# Editing a helical minibinder against a Lactococcus muramidase

A protein surface that mixes hydrocarbon with charge poses a double problem. A binder must cover the nonpolar groups closely, yet avoid stripping water from polar groups without offering them a partner. The site studied here, on a muramidase from Lactococcus, was such a surface, and the binder was an 87-residue helical protein.

Target sequence: MTKAILISGTENTGKTTAINNLYDYYTSKKGRKAKVLYKFPKHPNPKHPDISAILEYEVNSEKKLVVLISIGDSKDDIINQNNNIVDELKKRSKVTKDVDYWIFTSRTTRANYSTAISIATALDHDYTEYPTLDAYYKKLSSPFIKYSLSKINLINSLFIDNIISSEML

Starting binder: MSKEEEFIRKIIKEYGTGNEVADSYLEELAEKLLKGEITEEEAIRKYVKVVSKEYLKRGGKDAEFEKKAFYLLLMIFNAVEEIKKEQ

Predicted complex (target, then binder):
């Protein structure tokens, strides 16, 4: 059964970084040594760090299939990226229900968010949402606006990592 | 209990998440921060683990709990820093 995991948050709250960190963990020797079945873009682009990937790894002699998608800025990007992964799975004689973890991102603007929830629900009625801490909290006119983005990014990264680790054996 | 510790506990009681496990653990971390026994980074790493567990226990969808917990942590960091400046 597919577990859907939605990483949601406003712009620049580390959603794409979280997906790239998961990719690095899964494919690394210290992590899962996952086989990369699909990755776009093939080569790193620091200016456009968004990726989508299909990874296969083994835990306790059981093969696991993981989808990672970081998303651009619109509902069309969310739809297109998720549909492209469905097509890439079909090319490999797989369907969405063969995927163990489907991890993707969304902004929290209404159209993006409702589209992402619709996709997550269709994949997994009991999907888990991992909201990032809002880097734009300085709009709250609060004295803690003085805290650096590095603290916010560390909190977001660790929160996401801990929740995702708790879901995966 | 010092006046500084009492002040911190009042902040957590007033602005707390309502989750007893998360809020009382933050009280413990704040005391250690005041005493210089842990760093802010160590407090982040420890507190995130507790909040993550409580978040998942509650269905993994309560974004308001998550935000309140981590904003409160940042408020505590500021409060501890201000207390130490006055010493």
């Amino acid at each position: 059964m597919t577990k859907a995991i939605l990483i949601s948050g406003t712009e620049n709250t580390g959603k794409t970084t979280a997906i790239n960190n998961l990719y690095d963990y899964y494919t690394s020797k210290k992590g899962r040594k996952a086989k990369v079945l699909y990755k776009f873009p093939k080569h790193p682009n620091p200016k456009h760090p968004d990726i989508s990937a299909i990874l296969e790894y083994e835990v306790n002699s059981e093969k696991k299939l993981v989808v990672l998608i970081s998303i651009g800025d619109s509902k069309d990007d969310i739809i297109n990226q998720n549909n492209n992964i469905v097509d890439e799975l079909k090319k490999r004689s797989k369907v969405t229900k063969d995927v163990d973890y489907w991890i993707f991102t969304s902004r929290t603007t209404r159209a993006n968010y409702s589209t992402a929830i619709s996709i997550a629900t269709a994949l997994d009625h009991d999907y888990t949402e991992y909201p990032t801490l809002d880097a734009y909290y300085k709009k709250l006119s609060s004295p803690f606006i003085k805290y650096s983005l590095s603290k916010i990014n560390l909190i977001n990264s660790l929160f996401i990592d801990n929740i995702i680790s708790s879901e995966m054996l | 209990m010092s006046k500084e510790e009492e002040f911190i506990r009042k902040i957590i009681k007033e602005y707390g998440t309502g989750n007893e496990v998360a809020d009382s653990y933050l009280e413990e971390l704040a005391e250690k921060l005041l005493k210089g026994e842990i760093t802010e980074e160590e407090a982040i790493r420890k507190y995130v683990k507790v909040v993550s567990k409580e978040y998942l226990k509650r269905g993994g969808k309560d974004a308001e709990f998550e935000k309140k917990a981590f904003y409160l942590l940042l408020m505590i960091f500021n409060a501890v820093e201000e207390i130490k400046k006055e010493q």

Binder helices 3 and 4 lay across a target helix bearing K151, L154, I155, L158 and F159, and reached neighboring strand and loop residues. Edited positions always belong to the binder, and residues numbered above 87 to the target. Each variant was compared with its parent, the best design up to that point. All structures and outcomes here were computed, and no affinity was measured.

## E to Q at position 40 and Y to F at position 71

E40 in helix 3 formed a salt bridge with target K151, while Y71 in helix 4 rested against L133, Y137, L140 and F144. Together, the edits appeared to disfavor predicted binding and were dropped. The variant could not be placed reliably on the target. It had lost both a charge and a hydroxyl, whose effects could not be separated.

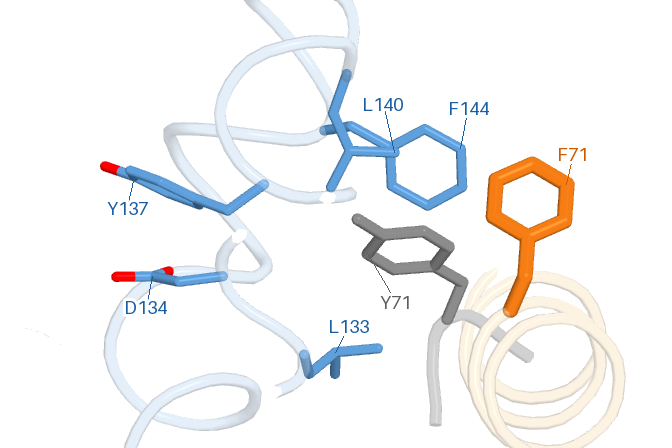
Y to F at position 71, with the old side chain in gray, the new one in orange, and target L133, D134, Y137, L140 and F144 in blue. Throughout, dashed lines are the polar contacts of just the one model drawn; the text goes by what most predictions agree on, which may be fewer bonds.

## E to M at position 40

This edit replaced only the glutamate paired with K151. In predicted binding, the variant was on par with the parent, which was retained. Methionine merely grazed the lysine, suggesting that the salt bridge contributed little.

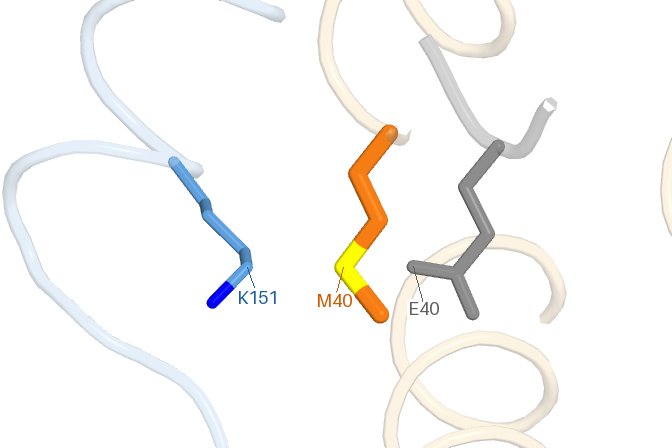
E to M at position 40, beside target K151.

## L to I at position 56

L56 in helix 3 touched target I163. Modelled binding was essentially unchanged, and leucine stayed. Isoleucine kept the contact, as might be expected of an equally large aliphatic side chain.

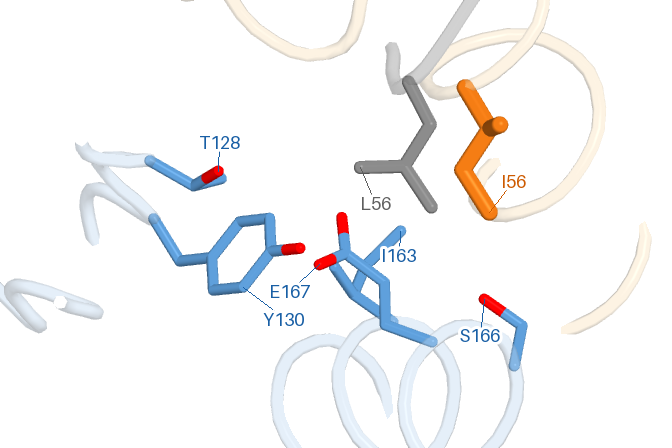
L to I at position 56, near target T128, Y130, I163, S166 and E167.

## N to D at position 78

N78 in helix 4 lay against target Y147 and made a hydrogen bond to it involving the backbone. Taken on its own, the edit appeared to favor predicted binding, and this variant became the parent. Aspartate only brushed I145 and Y147, and binder M75 lost touch with F144. These sparser contacts did not explain the gain.

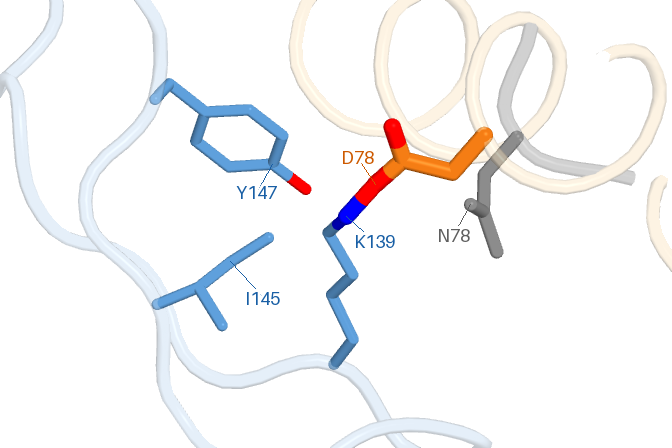
N to D at position 78, near target K139, I145 and Y147.

## A to P at position 63 and D to V at position 78

In helix 4, A63 touched target P131, and D78 skimmed I145 and Y147. The double variant was predicted to be far superior to the parent, and both edits were carried forward. P63 had no persistent target contact, and V78 only grazed Y147. In helix 3, however, S52 gained a hydrogen bond to N162 and L56 reached S166, while R45 left L158 and Y55 lost its bond to the E129 backbone. Proline may have stiffened the start of helix 4, or valine may have suited the edge better, but neither edit was tested alone.

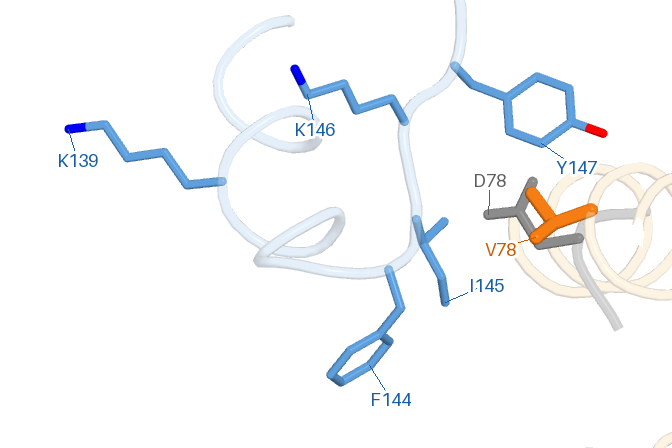
D to V at position 78, near target K139, F144, I145, K146 and Y147.

## R to K at position 58

R58 in helix 3 had no lasting contact with the target. Computed binding stayed about the same, and the edit was not adopted. Lysine kept the charge and likewise remained outside the interface.

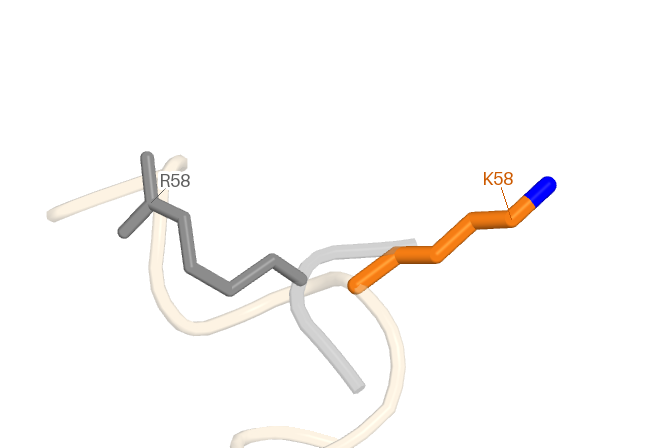
R to K at position 58, with no target residue close enough to draw.

## S to G at position 52 and E to R at position 66

S52 in helix 3 touched target F159 and hydrogen-bonded to N162, and E66 in helix 4 also met F159. Together, the edits strongly disfavored predicted binding and were discarded. The binder shifted, with G52 scarcely reaching N162 and S166. R66 contacted Y130, P131 and F159 and bonded to N162, while binder V48 lost I155 and L158. Glycine may have loosened its helix, or the long arginine may have displaced the binder.

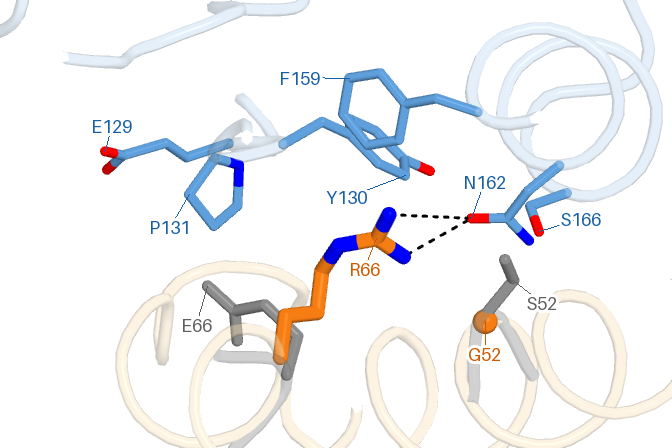
E to R at position 66 and S to G at position 52, with the old binder overlaid on the new pose, near target Y130, P131, F159 and N162.

## Y to F at position 55 and F to Y at position 70

Y55 in helix 3 lay against target F159 and I163, and F70 in helix 4 covered L133, I155 and F159. The variant was modelled as far inferior to the parent and was set aside. F55 now touched E129 and Y130, and Y70 kept L133 and I155, so neither ring reached F159. Uncovering that residue was a plausible cost, though it could not be assigned to either edit.

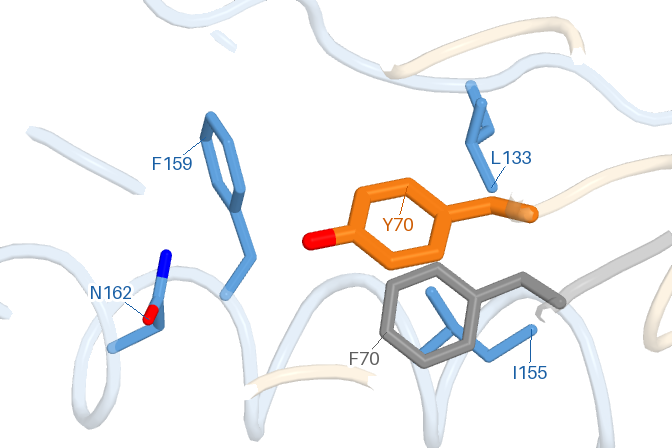
F to Y at position 70, near target L133, I155, F159 and N162.

## L to F at position 56

In this parent, L56 touched target I163 and S166. Predicted binding fell sharply, so leucine was kept. Phenylalanine met T128, Y130 and M168 instead. Since isoleucine had been tolerated, the ring was probably too bulky for the original niche.

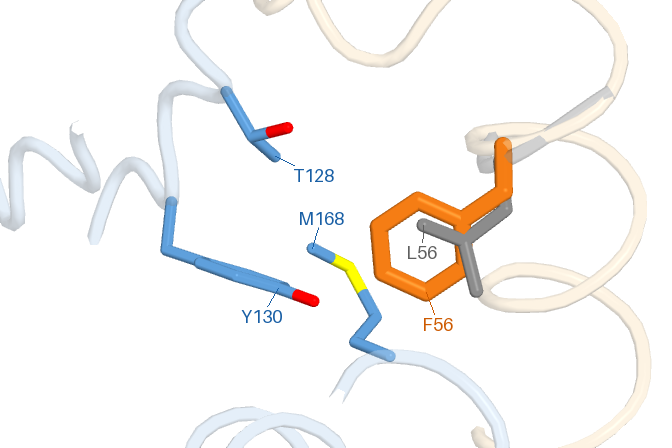
L to F at position 56, with the old binder overlaid on the new pose, near target T128, Y130 and M168.

## E to P at position 40

E40 still formed its salt bridge with target K151. Taken on its own, the edit appeared to disfavor predicted binding greatly, and it was dropped. Proline hardly reached K151, and farther along the helix V48 lost I155 and L56 lost S166. Methionine had given up the salt bridge without penalty, so the likelier cause was proline's constraint on the backbone of helix 3.

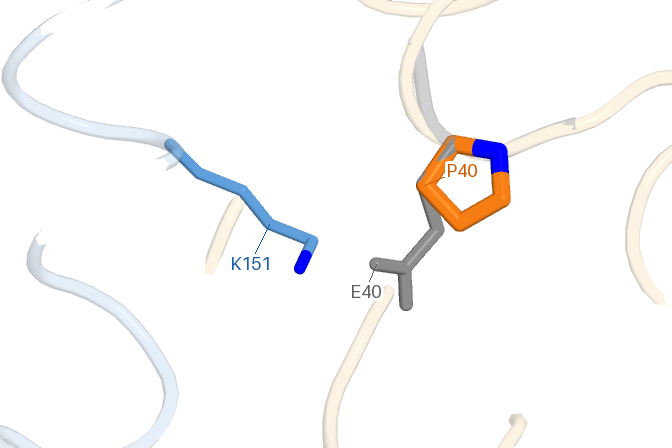
E to P at position 40, with the old binder overlaid on the new pose, beside target K151.

## F to Y at position 77

F77 in helix 4 had no consistent target contact in this parent. The variant was computed to be much inferior, and phenylalanine stayed. No dependable bound arrangement emerged, leaving the cost of the added hydroxyl unexplained.

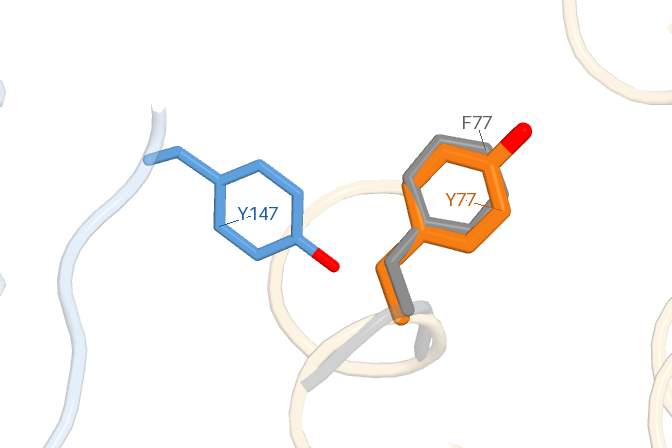
F to Y at position 77, with the variant overlaid on the earlier pose, near target Y147.

## I to V at position 44

I44 in helix 3 sat against target K151, L154 and I155. Modelled binding was greatly reduced, and the edit was rejected. Valine touched L154, I155 and L158 but no longer K151, and binder V48 slipped off I155. Removing one carbon presumably altered how the two helices fitted together.

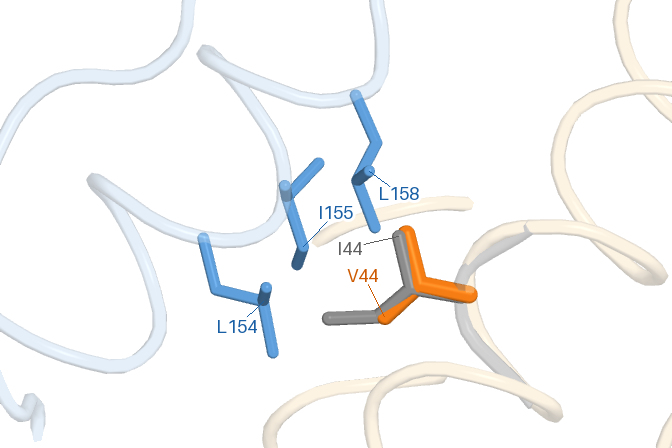
I to V at position 44, with the old binder overlaid on the new pose, near target L154, I155 and L158.

## E to A at position 66

E66 held a charged side chain against target F159. Taken on its own, the edit appeared to favor predicted binding, giving a new parent. Alanine retained the F159 contact, R45 regained L158, and Y55 recovered its bond to the E129 backbone, although Y55 and L56 left I163. A small, helix-favoring, nonpolar residue probably suited the aromatic neighbor better than a carboxylate did. This would also fit the poor result of the arginine variant, though that carried a second edit.

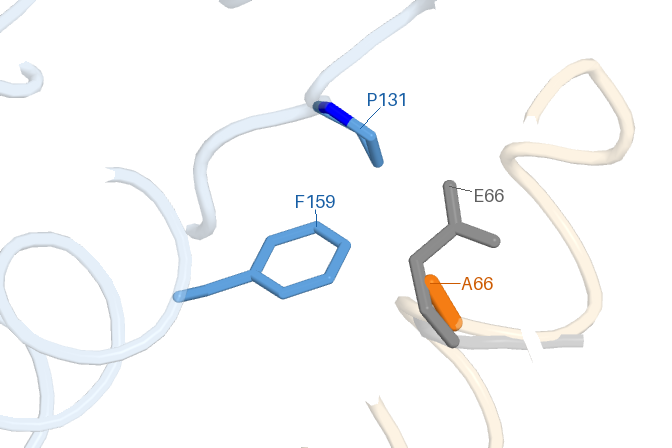
E to A at position 66, with the old binder overlaid on the new pose, near target P131 and F159.

## Y to M at position 71

Y71 now lay against target L133, Y137 and Y147 and hydrogen-bonded to the side chain and backbone of D134. The variant was predicted to be far inferior to the parent and was not kept. Methionine only brushed L140, and nearby binder L74 lost K151 and I152. Tyrosine apparently supplied both a broad ring and a polar anchor, consistent with the decline of the earlier double variant containing F71.

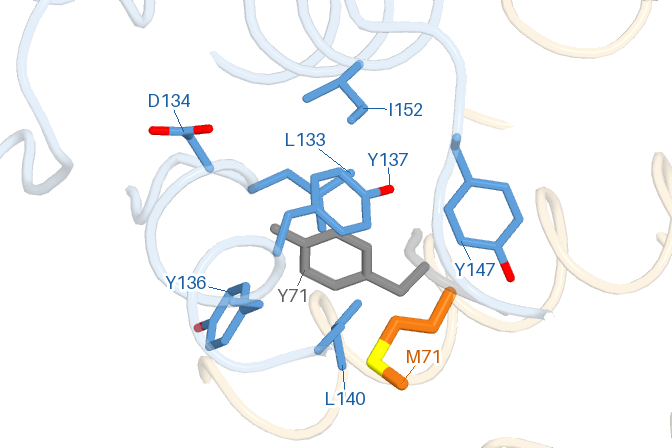
Y to M at position 71, near target L133, D134, Y137, L140 and Y147.

## E to N at position 41 and L to A at position 74

E41 in helix 3 touched target L154, while L74 in helix 4 nestled among Y147, K151, I152 and I155. Computed binding dropped steeply, and both edits were discarded. N41 still met L154, but A74 kept only Y147, adding a hydrogen bond involving the backbone. A cavity left by leucine was the more obvious explanation, although no variant isolated it.

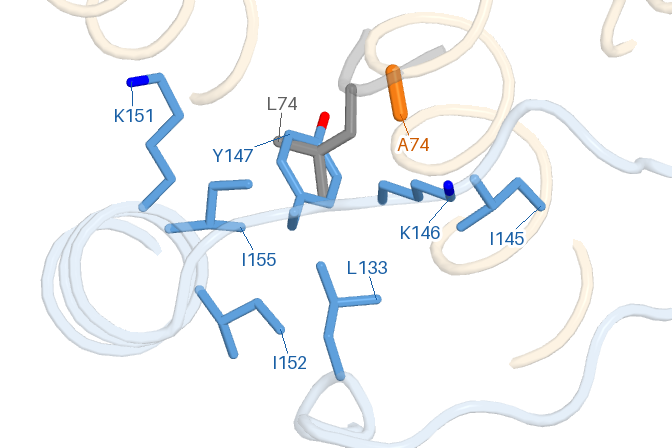
L to A at position 74, near target Y147, K151, I152 and I155.

## F to H at position 77

In this parent, F77 rested on target K151. The edit appeared binding-neutral in the prediction and was not adopted. Histidine preserved the contact, and binder E81 gained a salt bridge with K151, while I44 lost I155. Polarity alone therefore seemed unlikely to explain the tyrosine result. Length may have mattered, but the parents differed.

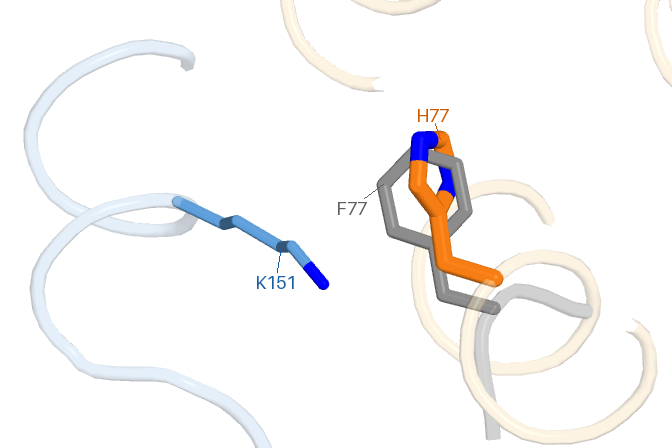
F to H at position 77, beside target K151.

## E to D at position 40

This edit shortened the side chain paired with target K151. Predicted binding was on par with the parent, which remained in place. Aspartate kept the salt bridge, again suggesting latitude in the side chain here.

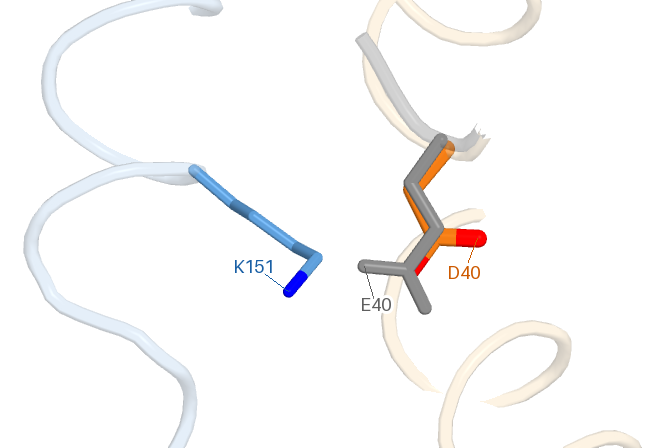
E to D at position 40, beside target K151.

## The resulting design

The best design was the variant that introduced A66. It differed from the start by A to P at position 63, E to A at position 66 and N to V at position 78, the last by way of aspartate. Its interface was modelled with confidence, and its predicted binding was far better than that of the starting binder.

Final binder: MSKEEEFIRKIIKEYGTGNEVADSYLEELAEKLLKGEITEEEAIRKYVKVVSKEYLKRGGKDPEFAKKAFYLLLMIFVAVEEIKKEQ

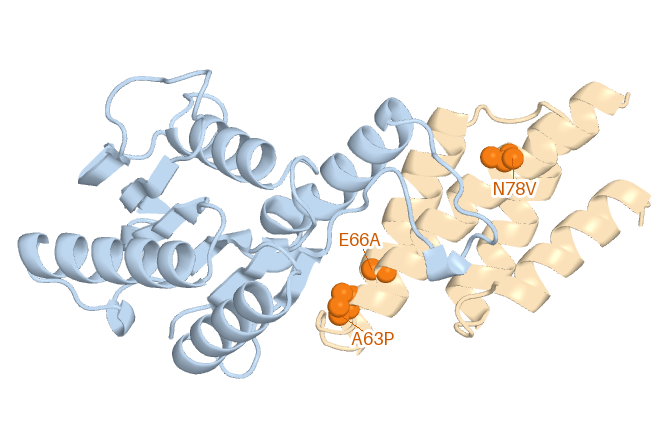
The final complex, with the target in pale blue, the binder in pale orange, and side chains that differ from the start as orange spheres.

## What this target asks of a binder

The predictions favored close nonpolar coverage of the target helix from K151 to F159, supplied by binder I44, V48, Y55, F70 and L74. Isoleucine was preferred to valine at position 44, while support for Y55, F70 and L74 came from paired edits, and V48 was never varied. Beside F159, position 66 did best with a small, uncharged residue. Position 71 favored tyrosine, whose ring met L133, Y137 and Y147 and whose hydroxyl could bond to D134. Hydrogen bonds from S52 to N162 and from Y55 and G60 to E129 bordered this core, and P63 and V78 were favored as a pair.

The edges were more permissive, accepting E, D or M at position 40, L or I at 56, R or K at 58, and F or H at 77. The predictions argued against proline at 40, phenylalanine at 56, tyrosine at 77, and trimming the side chains that filled the core. On the whole, they rewarded nonpolar fit more than the salt bridge at the rim.